Substitutions in an antibody Fv modelled against a DUF4878 protein

The starting design was an antibody Fv set against a helical stretch and the adjoining loops and strands of a DUF4878 domain-containing protein from Cytophagales. All structures and binding outcomes described here were computed, not measured.

Target sequence: MKTLIIKTLISGLLMFSFPSFGQITPKSTAEKFFKEYQSLGVAKSIDNLYASNRWMEFSADAISGLKTQLDGLTLDFVGKFYGYELVKEKKIGENYLFLTCIGRYDRQPIRFDFEFYKPNNSWQIHSFSFDDKFGEDLK

Starting design: VH: EVQLVQSGAEVKKPGASVKVSCKASGYDKYLQNYHWVRQAPGQGLEWIGGILEILDKTIYRRKFQGRVTMTADTSTSTVYMELSSLRSEDTAVYYCARAKGSRFQYWGQGTLVTVSS VL: DVQVTQSPSSLSASVGDRVTITCRSSQSHEDEDESKLLSWYLHKPGKAPQLLIYEVSNRASGVPDRFSGSGSGTDFTLTISSLQPEDFATYYCMQASEEGRTFGQGTKVEIK

The two are predicted to dock like this:
């Protein structure tokens, strides 16, 4: 009886208590990024996007570059940001995922590309970029 | 930290053009969100326009549309503003500014452009 | 077009005085997020402008806490709580918008 209670409590707690809001997925990560982009700004949204990548300290220059580039999407260049739309998903095997989103800015759309990698059991951001080139998506 | 160093003073005749440079020390590989602001004698600050290199996009105040061209050379970390068909009222100190978001956080030392006959 | 008007155009003050400068922006879009893209700059002859306050109330790095900004909607205020000798300068507000950047006409703060 004591042994069964211990096993049940350990298994039940792990399976039942913690993943109540759904699992961290590439799609949920992209959604969180755009929410934080609106509410917390460029720097924090990029930092939080890369927080799952334990090698982030070796990418400091690249991350700083992304912040600088994204910070340039101001009202006078692209207009107000209204939200995003996921428009393309492409898998390469089971552990690599490419997501393309449209950022809806008042003056023009901006294409956002996320690449996610799962080396073991959890997804990490591998690449993030944006531009205004949609020619590849029309083909 | 970015420091902006502008080209030296210029004296021009009406109808000429001037090209002012703004070099970012400390290496700004991307040259994003650079703007030009001027101050004529006895006047306030006046925004001219800006350049966003990643989107190959410029925006100019309507007053300057057709007379101003802004460009960037990422290999030298330098942005340029060229103003053509100069008039005496274009006499001013011209500043480059690097924005961080909507604010002008870094400024060049200014370049005096004098337009006189 | 966005118009930005400062008041007063000039003022005389002594060291230690509290100084208040107002800025009215015609950015009349009902989107409060866009109206909050207002910043304040200090400018002295022969020097580059210097950022003081951004997004209405945030002090830029290295700016003394005697400088504060406030406001909402179309009306904004820069306050210098105790004027120092180095604060005699011309002050500008700037509204960012989809039309670009619009400076107020400036407020010159002179020694009395």
């Amino acid at each position: 009886m004591k042994t069964l209670i211990i096993k049940t409590l350990i298994s039940g707690l792990l399976m039942f208590s913690f993943p109540s809001f759904g699992q961290i997925t590439p799609k949920s990560t992209a959604e969180k990024f755009f929410k934080e982009y609106q509410s917390l700004g460029v720097a924090k949204s990029i930092d939080n996007l890369y927080a799952s990548n334990r090698w982030m300290e070796f990418s400091a220059d690249a991350i700083s570059g992304l912040k600088t580039q994204l910070d340039g999407l101001t009202l006078d260049f692209v207009g107000k940001f209204y939200g995003y739309e996921l428009v393309k998903e492409k898998k390469i095997g089971e552990n690599y995922l490419f997501l393309t989103c449209i950022g809806r800015y008042d003056r023009q759309p901006i294409r956002f590309d996320f690449e996610f990698y799962k080396p073991n059991n959890s997804w990490q951001i591998h690449s993030f970029s944006f531009d205004d080139k949609f020619g590849e998506d029309l083909k | 930290e970015v420091q902006l160093v502008q080209s030296g003073a210029e004296v021009k005749k009406p109808g000429a053009s001037v090209k002012v440079s703004c070099k970012a020390s400390g290496y700004d590989k991307y040259l994003q969100n650079y703007h030009w602001v001027r101050q004529a004698p006895g006047q306030g600050l006046e925004w001219i326009g800006g350049i966003l290199e990643i989107l190959d996009k410029t925006i100019y105040r309507r007053k300057f549309q057709g007379r101003v061209t802004m460009t960037a050379d990422t290999s030298t970390s330098t942005v340029y503003m060229e103003l053509s068909s100069l008039r005496s009222e274009d006499t001013a100190v011209y500043y480059c500014a690097r924005a961080k978001g909507s604010r002008f956080q870094y400024w060049g030392q200014g370049t005096l452009v004098t337009v006189s006959s | 077009d966005v118009q930005v008007t400062q008041s007063p155009s000039s003022l005389s003050a002594s060291v230690g005085d509290r100084v208040t400068i107002t800025c009215r922006s015609s950015q009349s879009h009902e989107d409060e997020d866009e109206s909050k893209l207002l910043s304040w700059y200090l400018h002295k002859p022969g020097k580059a402008p210097q950022l003081l306050i951004y997004e209405v109330s945030n002090r830029a790095s290295g700016v003394p806490d005697r400088f504060s900004g406030s406001g909402s909607g179309t009306d904004f205020t820069l306050t210098i709580s105790s004027l120092q000798p180095e604060d005699f300068a011309t002050y500008y507000c700037m509204q960012a918008s989809e039309e670009g950047r619009t400076f107020g006409q400036g407020t010159k703060v002179e020694i009395k």

Residues are numbered sequentially along each chain rather than by an antibody scheme, and binder residues are marked heavy or light. Heavy H35, L52, K57 and I59 surrounded target F77, while heavy I54 and L55 reached a hydrophobic patch formed by target L73, I110 and F130. CDR-H1 lay along the target helix from G65 to G72. Light E34, L37 and E98 gathered around target L75, and salt bridges joined light D31 to target K80 and light R101 to target D76. This design was the first parent sequence.

The first variant was heavy N33F/K100N. Heavy N33 had rested against target G72, and heavy K100 had grazed target D71. When the pair was introduced, the predicted complex was far weaker. No reliable pose emerged, so neither substitution could be singled out, and both were dropped.

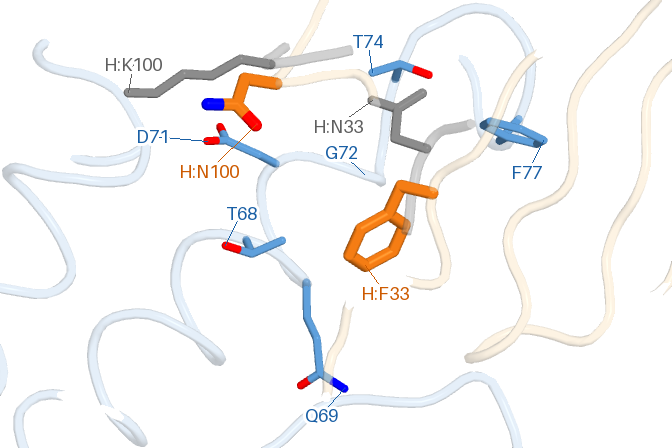
Heavy N33F/K100N near target D71, G72, T74 and F77, with old side chains gray, new ones orange and target residues blue. Each close-up shows one of several predicted models, with close polar atoms joined by dashes; only those that persist from model to model count as bonds in the text.

Heavy L52Y/light S97H replaced a leucine lying against target G72 and F77 and a serine at the edge of target L75 and D76. Placed in the parent sequence, the pair seemed unfavorable to predicted binding and was not kept. The variant could not be positioned with confidence. Tyrosine may have been too large beside target F77, though the histidine could also have contributed.

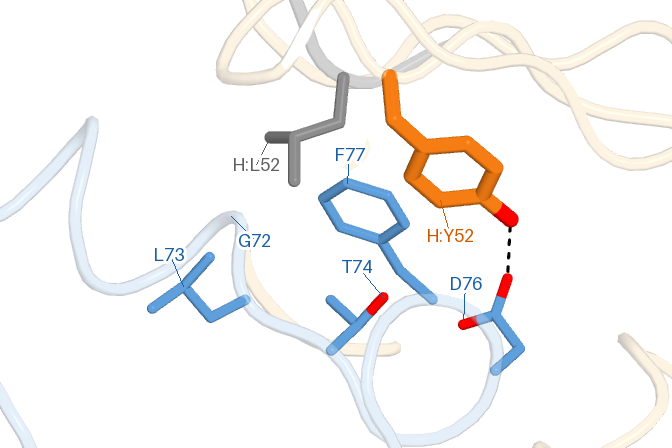
Heavy L52Y with target G72, L73 and F77.

Heavy L31K changed a CDR-H1 residue that had no persistent contact with the target. Predicted binding went up, and the variant became the parent sequence. The lysine brushed target T68 and Q69, while heavy Q32 lost its packing against those residues and light E98 eased away from target D106. A polar side chain may have suited this polar helix face better than leucine, but such light contacts explained little.

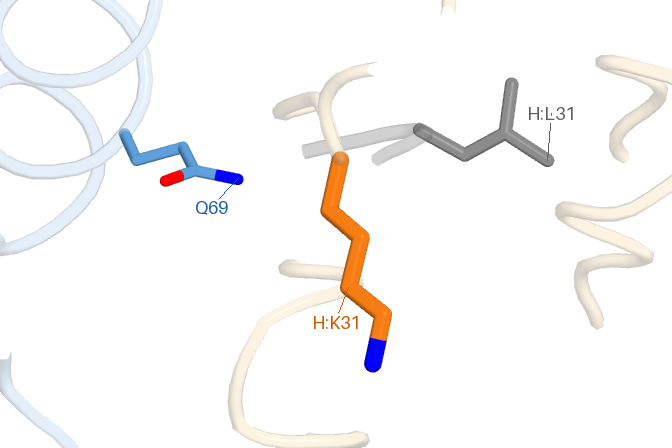
Heavy L31K beside target Q69, with the earlier binder laid onto the variant's pose.

Heavy H35M/light R101Y altered a histidine packed against target F77 and the arginine paired with target D76. For this variant, predicted affinity fell, and the parent sequence stood. Methionine still met target F77, and tyrosine lay against target D76 and hydrogen-bonded to it. Elsewhere, heavy N33 gained a hydrogen bond to the backbone of target G72, and heavy L55 lost target I110. These mixed changes did not show which substitution was responsible.

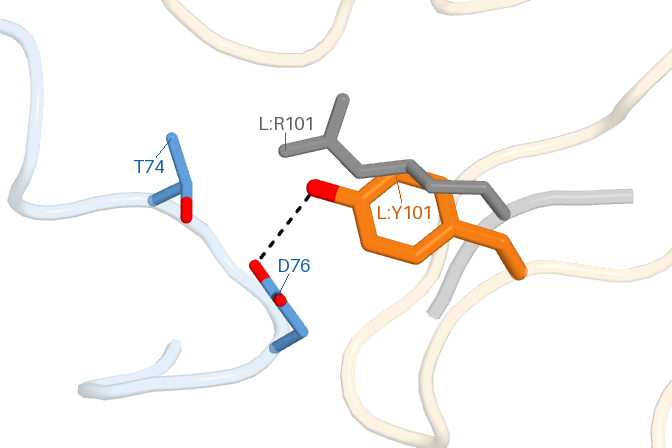
Light R101Y with target T74 and D76.

Light G100R put a long, charged side chain on a CDR-L3 glycine that had only skimmed target D76. The result was predicted to be a far poorer binder and was set aside. It gave no dependable pose. Despite the nearby acid, the position may have lacked room for arginine, or the loop may have needed glycine's backbone freedom.

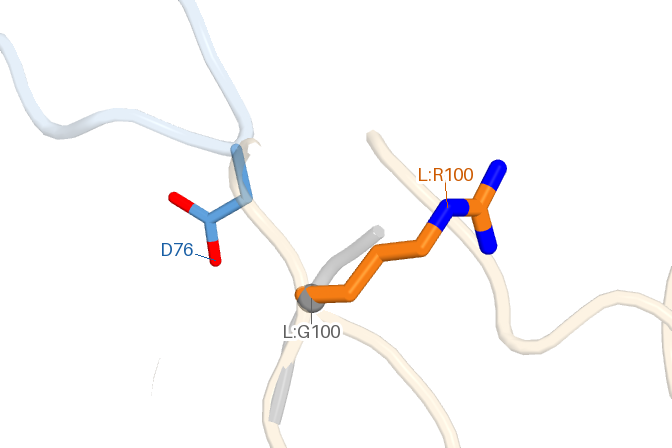
Light G100R near target D76, with the variant laid onto the earlier design's pose.

Heavy N33W/K100R replaced an asparagine now in faint contact with target G72, T74 and F77, and the lysine near target D71. When the pair was introduced, modelled binding declined, and it was not retained. Tryptophan packed against target G72 and F77 and hydrogen-bonded to the glycine's backbone, while arginine formed a salt bridge with target D71. However, the pose shifted, parting heavy H35 from target F77 and heavy L55 from target L73 and I110. The new interactions apparently did not repay the displaced packing.

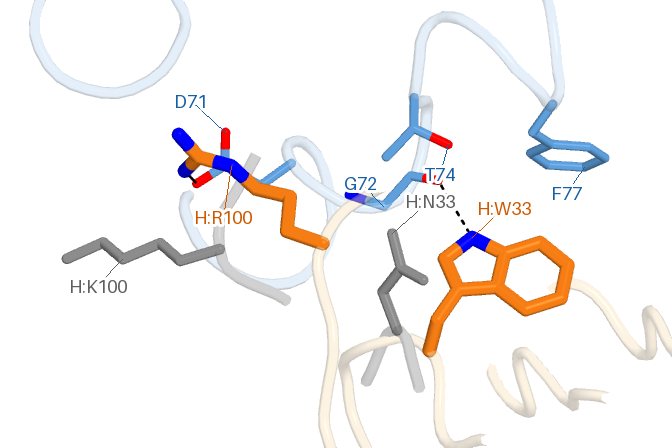
Heavy N33W/K100R with target D71, G72, T74 and F77.

Heavy N33S shortened the same loosely engaged asparagine. With serine there, the predicted complex was about as tight as before, and the parent sequence was unchanged. Serine met target F77, and heavy Y30 and Q32 settled against target T68. A small polar residue seemed to be accommodated without adding much.

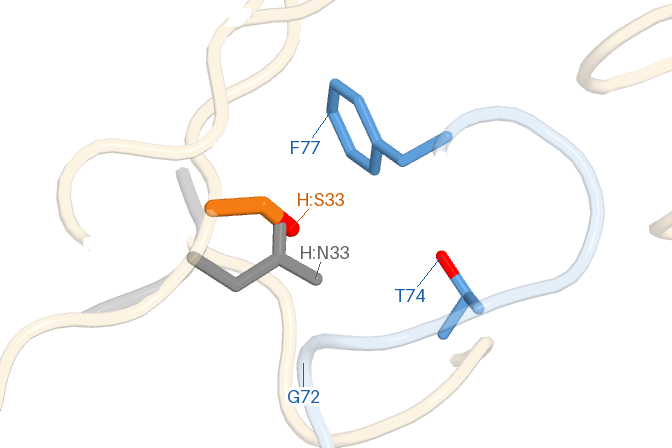
Heavy N33S with target G72, T74 and F77.

Light G100I placed a branched hydrocarbon on the glycine bordering target D76. The substitution appeared unfavorable to computed binding and was discarded. Isoleucine found no lasting target contact, although heavy N33 gained a hydrogen bond to the backbone of target G72. Since a charged and a nonpolar replacement had both fared poorly, glycine's size or flexibility probably mattered to the loop.

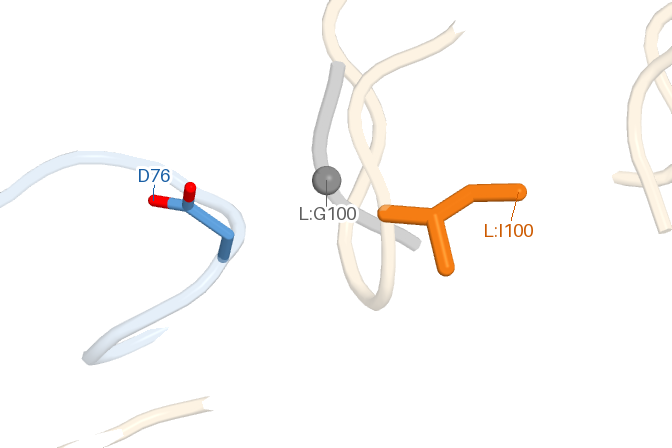
Light G100I beside target D76.

Light R101N exchanged the arginine salt-bridged to target D76 for a neutral amide. Predicted binding was essentially flat, and arginine stayed in the parent sequence. Asparagine hydrogen-bonded to target D76, suggesting that a compact donor could satisfy this carboxylate without a positive charge. Loss of the salt bridge alone was therefore an unlikely explanation for the heavy H35M/light R101Y result.

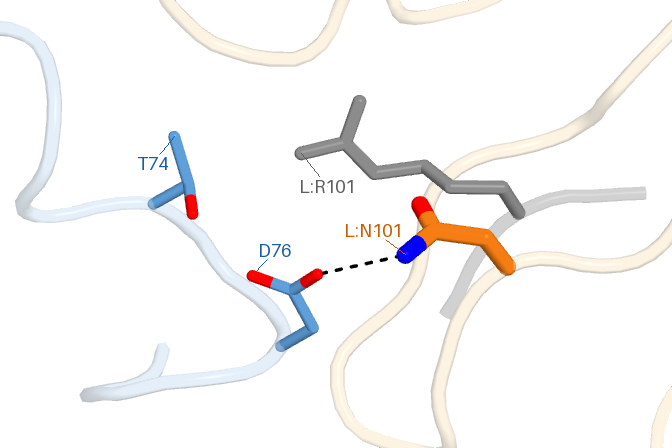
Light R101N with target T74 and D76.

Heavy N33Q added one methylene to the asparagine that only just reached target G72, T74 and F77. Predicted affinity rose, and this variant, which also carried heavy L31K, became the parent sequence. Glutamine hydrogen-bonded to target T74 and the backbone of target G72 while lying against target F77. Its extra reach probably let the amide engage both partners without the displacement seen in the tryptophan-containing variant.

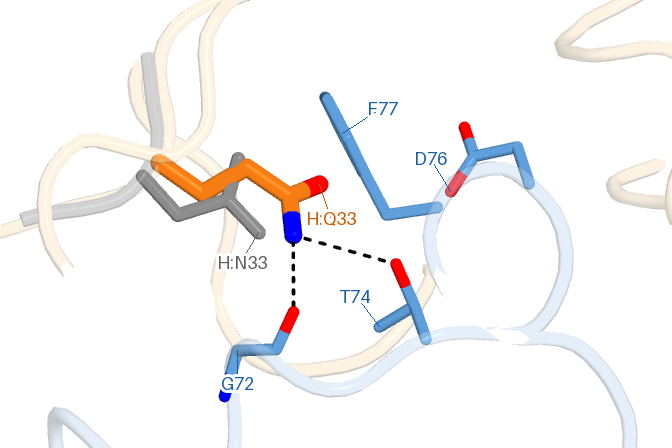
Heavy N33Q with target G72, T74, D76 and F77.

Heavy I54V/light E30L trimmed an isoleucine resting on target Q69 and F130 and replaced a glutamate with no regular target contact. The variant was predicted to be on par with the parent sequence and was not adopted. Valine kept both contacts and leucine remained unengaged, which was consistent with the level outcome, although light D31 lost its packing against target K80.

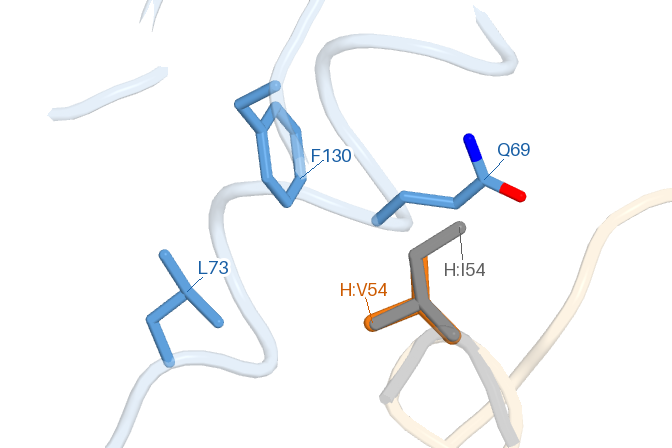
Heavy I54V, from the paired variant, with target Q69, L73 and F130.

Heavy I54V was then made alone, at the same contact with target Q69 and F130. Modelled binding held steady, and isoleucine was retained. Valine again reached both residues, though light E98 lost a backbone hydrogen bond to target R107. Isoleucine's extra carbon thus seemed dispensable.

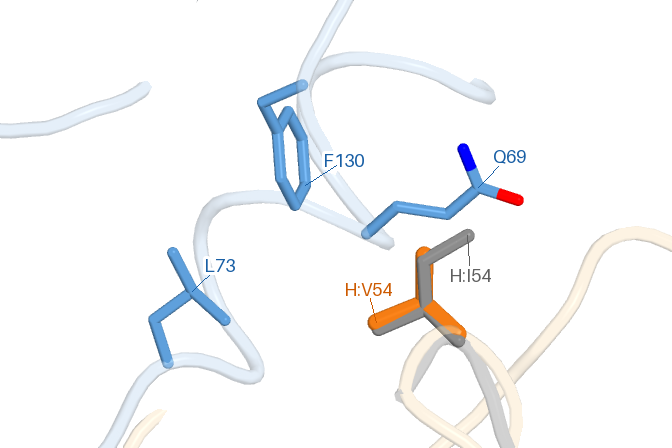
Heavy I54V alone, with target Q69, L73 and F130.

Heavy L52M/L55G changed two CDR-H2 leucines, the first against target G72 and F77 and the second against target L73, I110 and D132. When both were introduced, the predicted complex was much weaker, and the pair was rejected. Methionine held target F77 but not G72, glycine kept only a trace of contact with target D132, and heavy I54 left target Q69. Stripping a side chain from the hydrophobic patch was a plausible cost, but this variant could not apportion the loss.

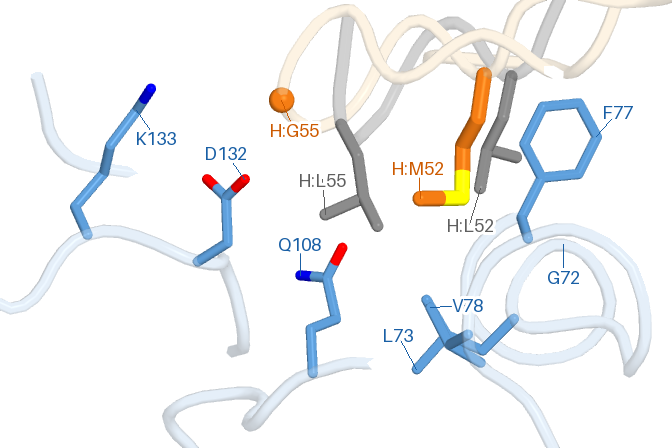
Heavy L52M/L55G with target G72, L73, F77 and D132.

Heavy L52M alone replaced just the leucine spanning target G72 and F77. It seemed unfavorable to predicted binding and was not carried forward. Methionine lay against target L73 and F77, while heavy L55 lost target L73 and heavy K57 gained a salt bridge to target D132. Leucine's branched shape probably fitted the site better. The larger loss in the preceding pair implied that heavy L55G had added a penalty of its own.

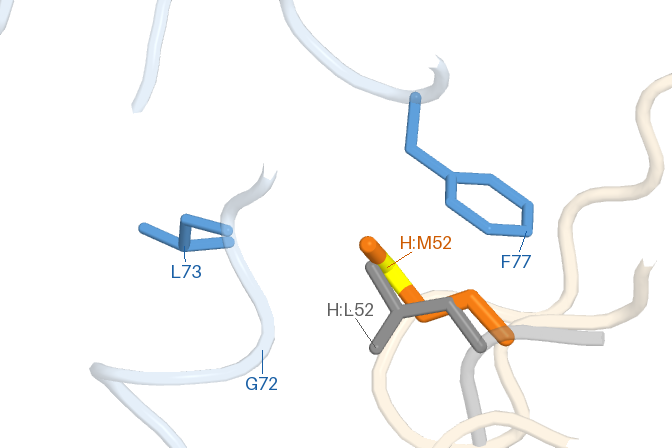
Heavy L52M with target G72, L73 and F77.

Heavy G50M/light L37M altered a glycine at the rim of target F77 and a leucine against target L75. The variant was expected to be a far poorer binder, and the parent sequence remained. No trustworthy pose was obtained. Methionine in place of glycine may have crowded target F77, but the two substitutions were not separated.

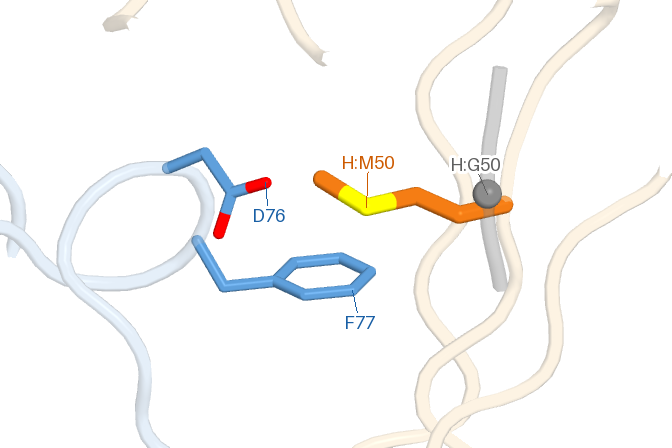
Heavy G50M with target D76 and F77.

Heavy Y30T/Q32H modified CDR-H1. In the parent sequence, the tyrosine lay against target D61 and G65 and hydrogen-bonded to the backbone of target D61 and A62, while the glutamine grazed target T68. For this variant, predicted affinity rose, and both substitutions were kept. Threonine sat against target G65, T68 and Q69, histidine remained marginal at target T68, and heavy K31 gained a backbone hydrogen bond to target Q69. Some packing was lost elsewhere, including that of heavy I54 on target Q69. The loop may have settled more closely along the helix, though neither substitution could be credited alone.

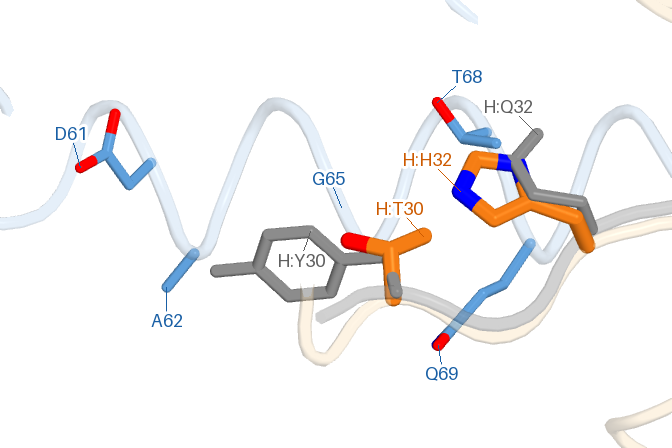
Heavy Y30T/Q32H with target D61, A62, G65, T68 and Q69.

The best design overall carried heavy Y30T/L31K/Q32H/N33Q with an unchanged light chain. It was predicted to bind far better than the starting design, and its interface was modelled with confidence.

Final design: VH: EVQLVQSGAEVKKPGASVKVSCKASGYDKTKHQYHWVRQAPGQGLEWIGGILEILDKTIYRRKFQGRVTMTADTSTSTVYMELSSLRSEDTAVYYCARAKGSRFQYWGQGTLVTVSS VL: DVQVTQSPSSLSASVGDRVTITCRSSQSHEDEDESKLLSWYLHKPGKAPQLLIYEVSNRASGVPDRFSGSGSGTDFTLTISSLQPEDFATYYCMQASEEGRTFGQGTKVEIK

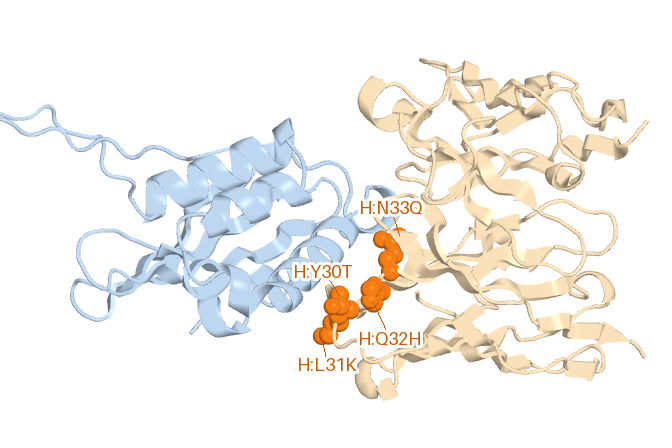
The whole final complex, with the target pale blue, the binder pale orange and the side chains that differ from the start as orange spheres.

Taken together, the predictions favored a binder that enclosed target F77 with heavy Q33, H35, L52, K57 and I59, and covered the neighboring hydrophobic patch with aliphatic side chains: leucine at heavy 52 and 55, and isoleucine or valine at heavy 54. Along the target helix they favored a polar CDR-H1, with lysine at heavy 31, the heavy T30/H32 pair, and a glutamine at heavy 33 long enough to hydrogen-bond to target G72 and T74. Light E34, L37 and E98 continued to flank target L75, and either arginine or asparagine at light 101 served target D76. The predictions disfavored large side chains at light G100, methionine at heavy 52 and removal of the heavy L55 side chain. On the less certain evidence of paired substitutions, they also argued against aromatic rings at heavy 33 or 52 and added bulk at heavy G50.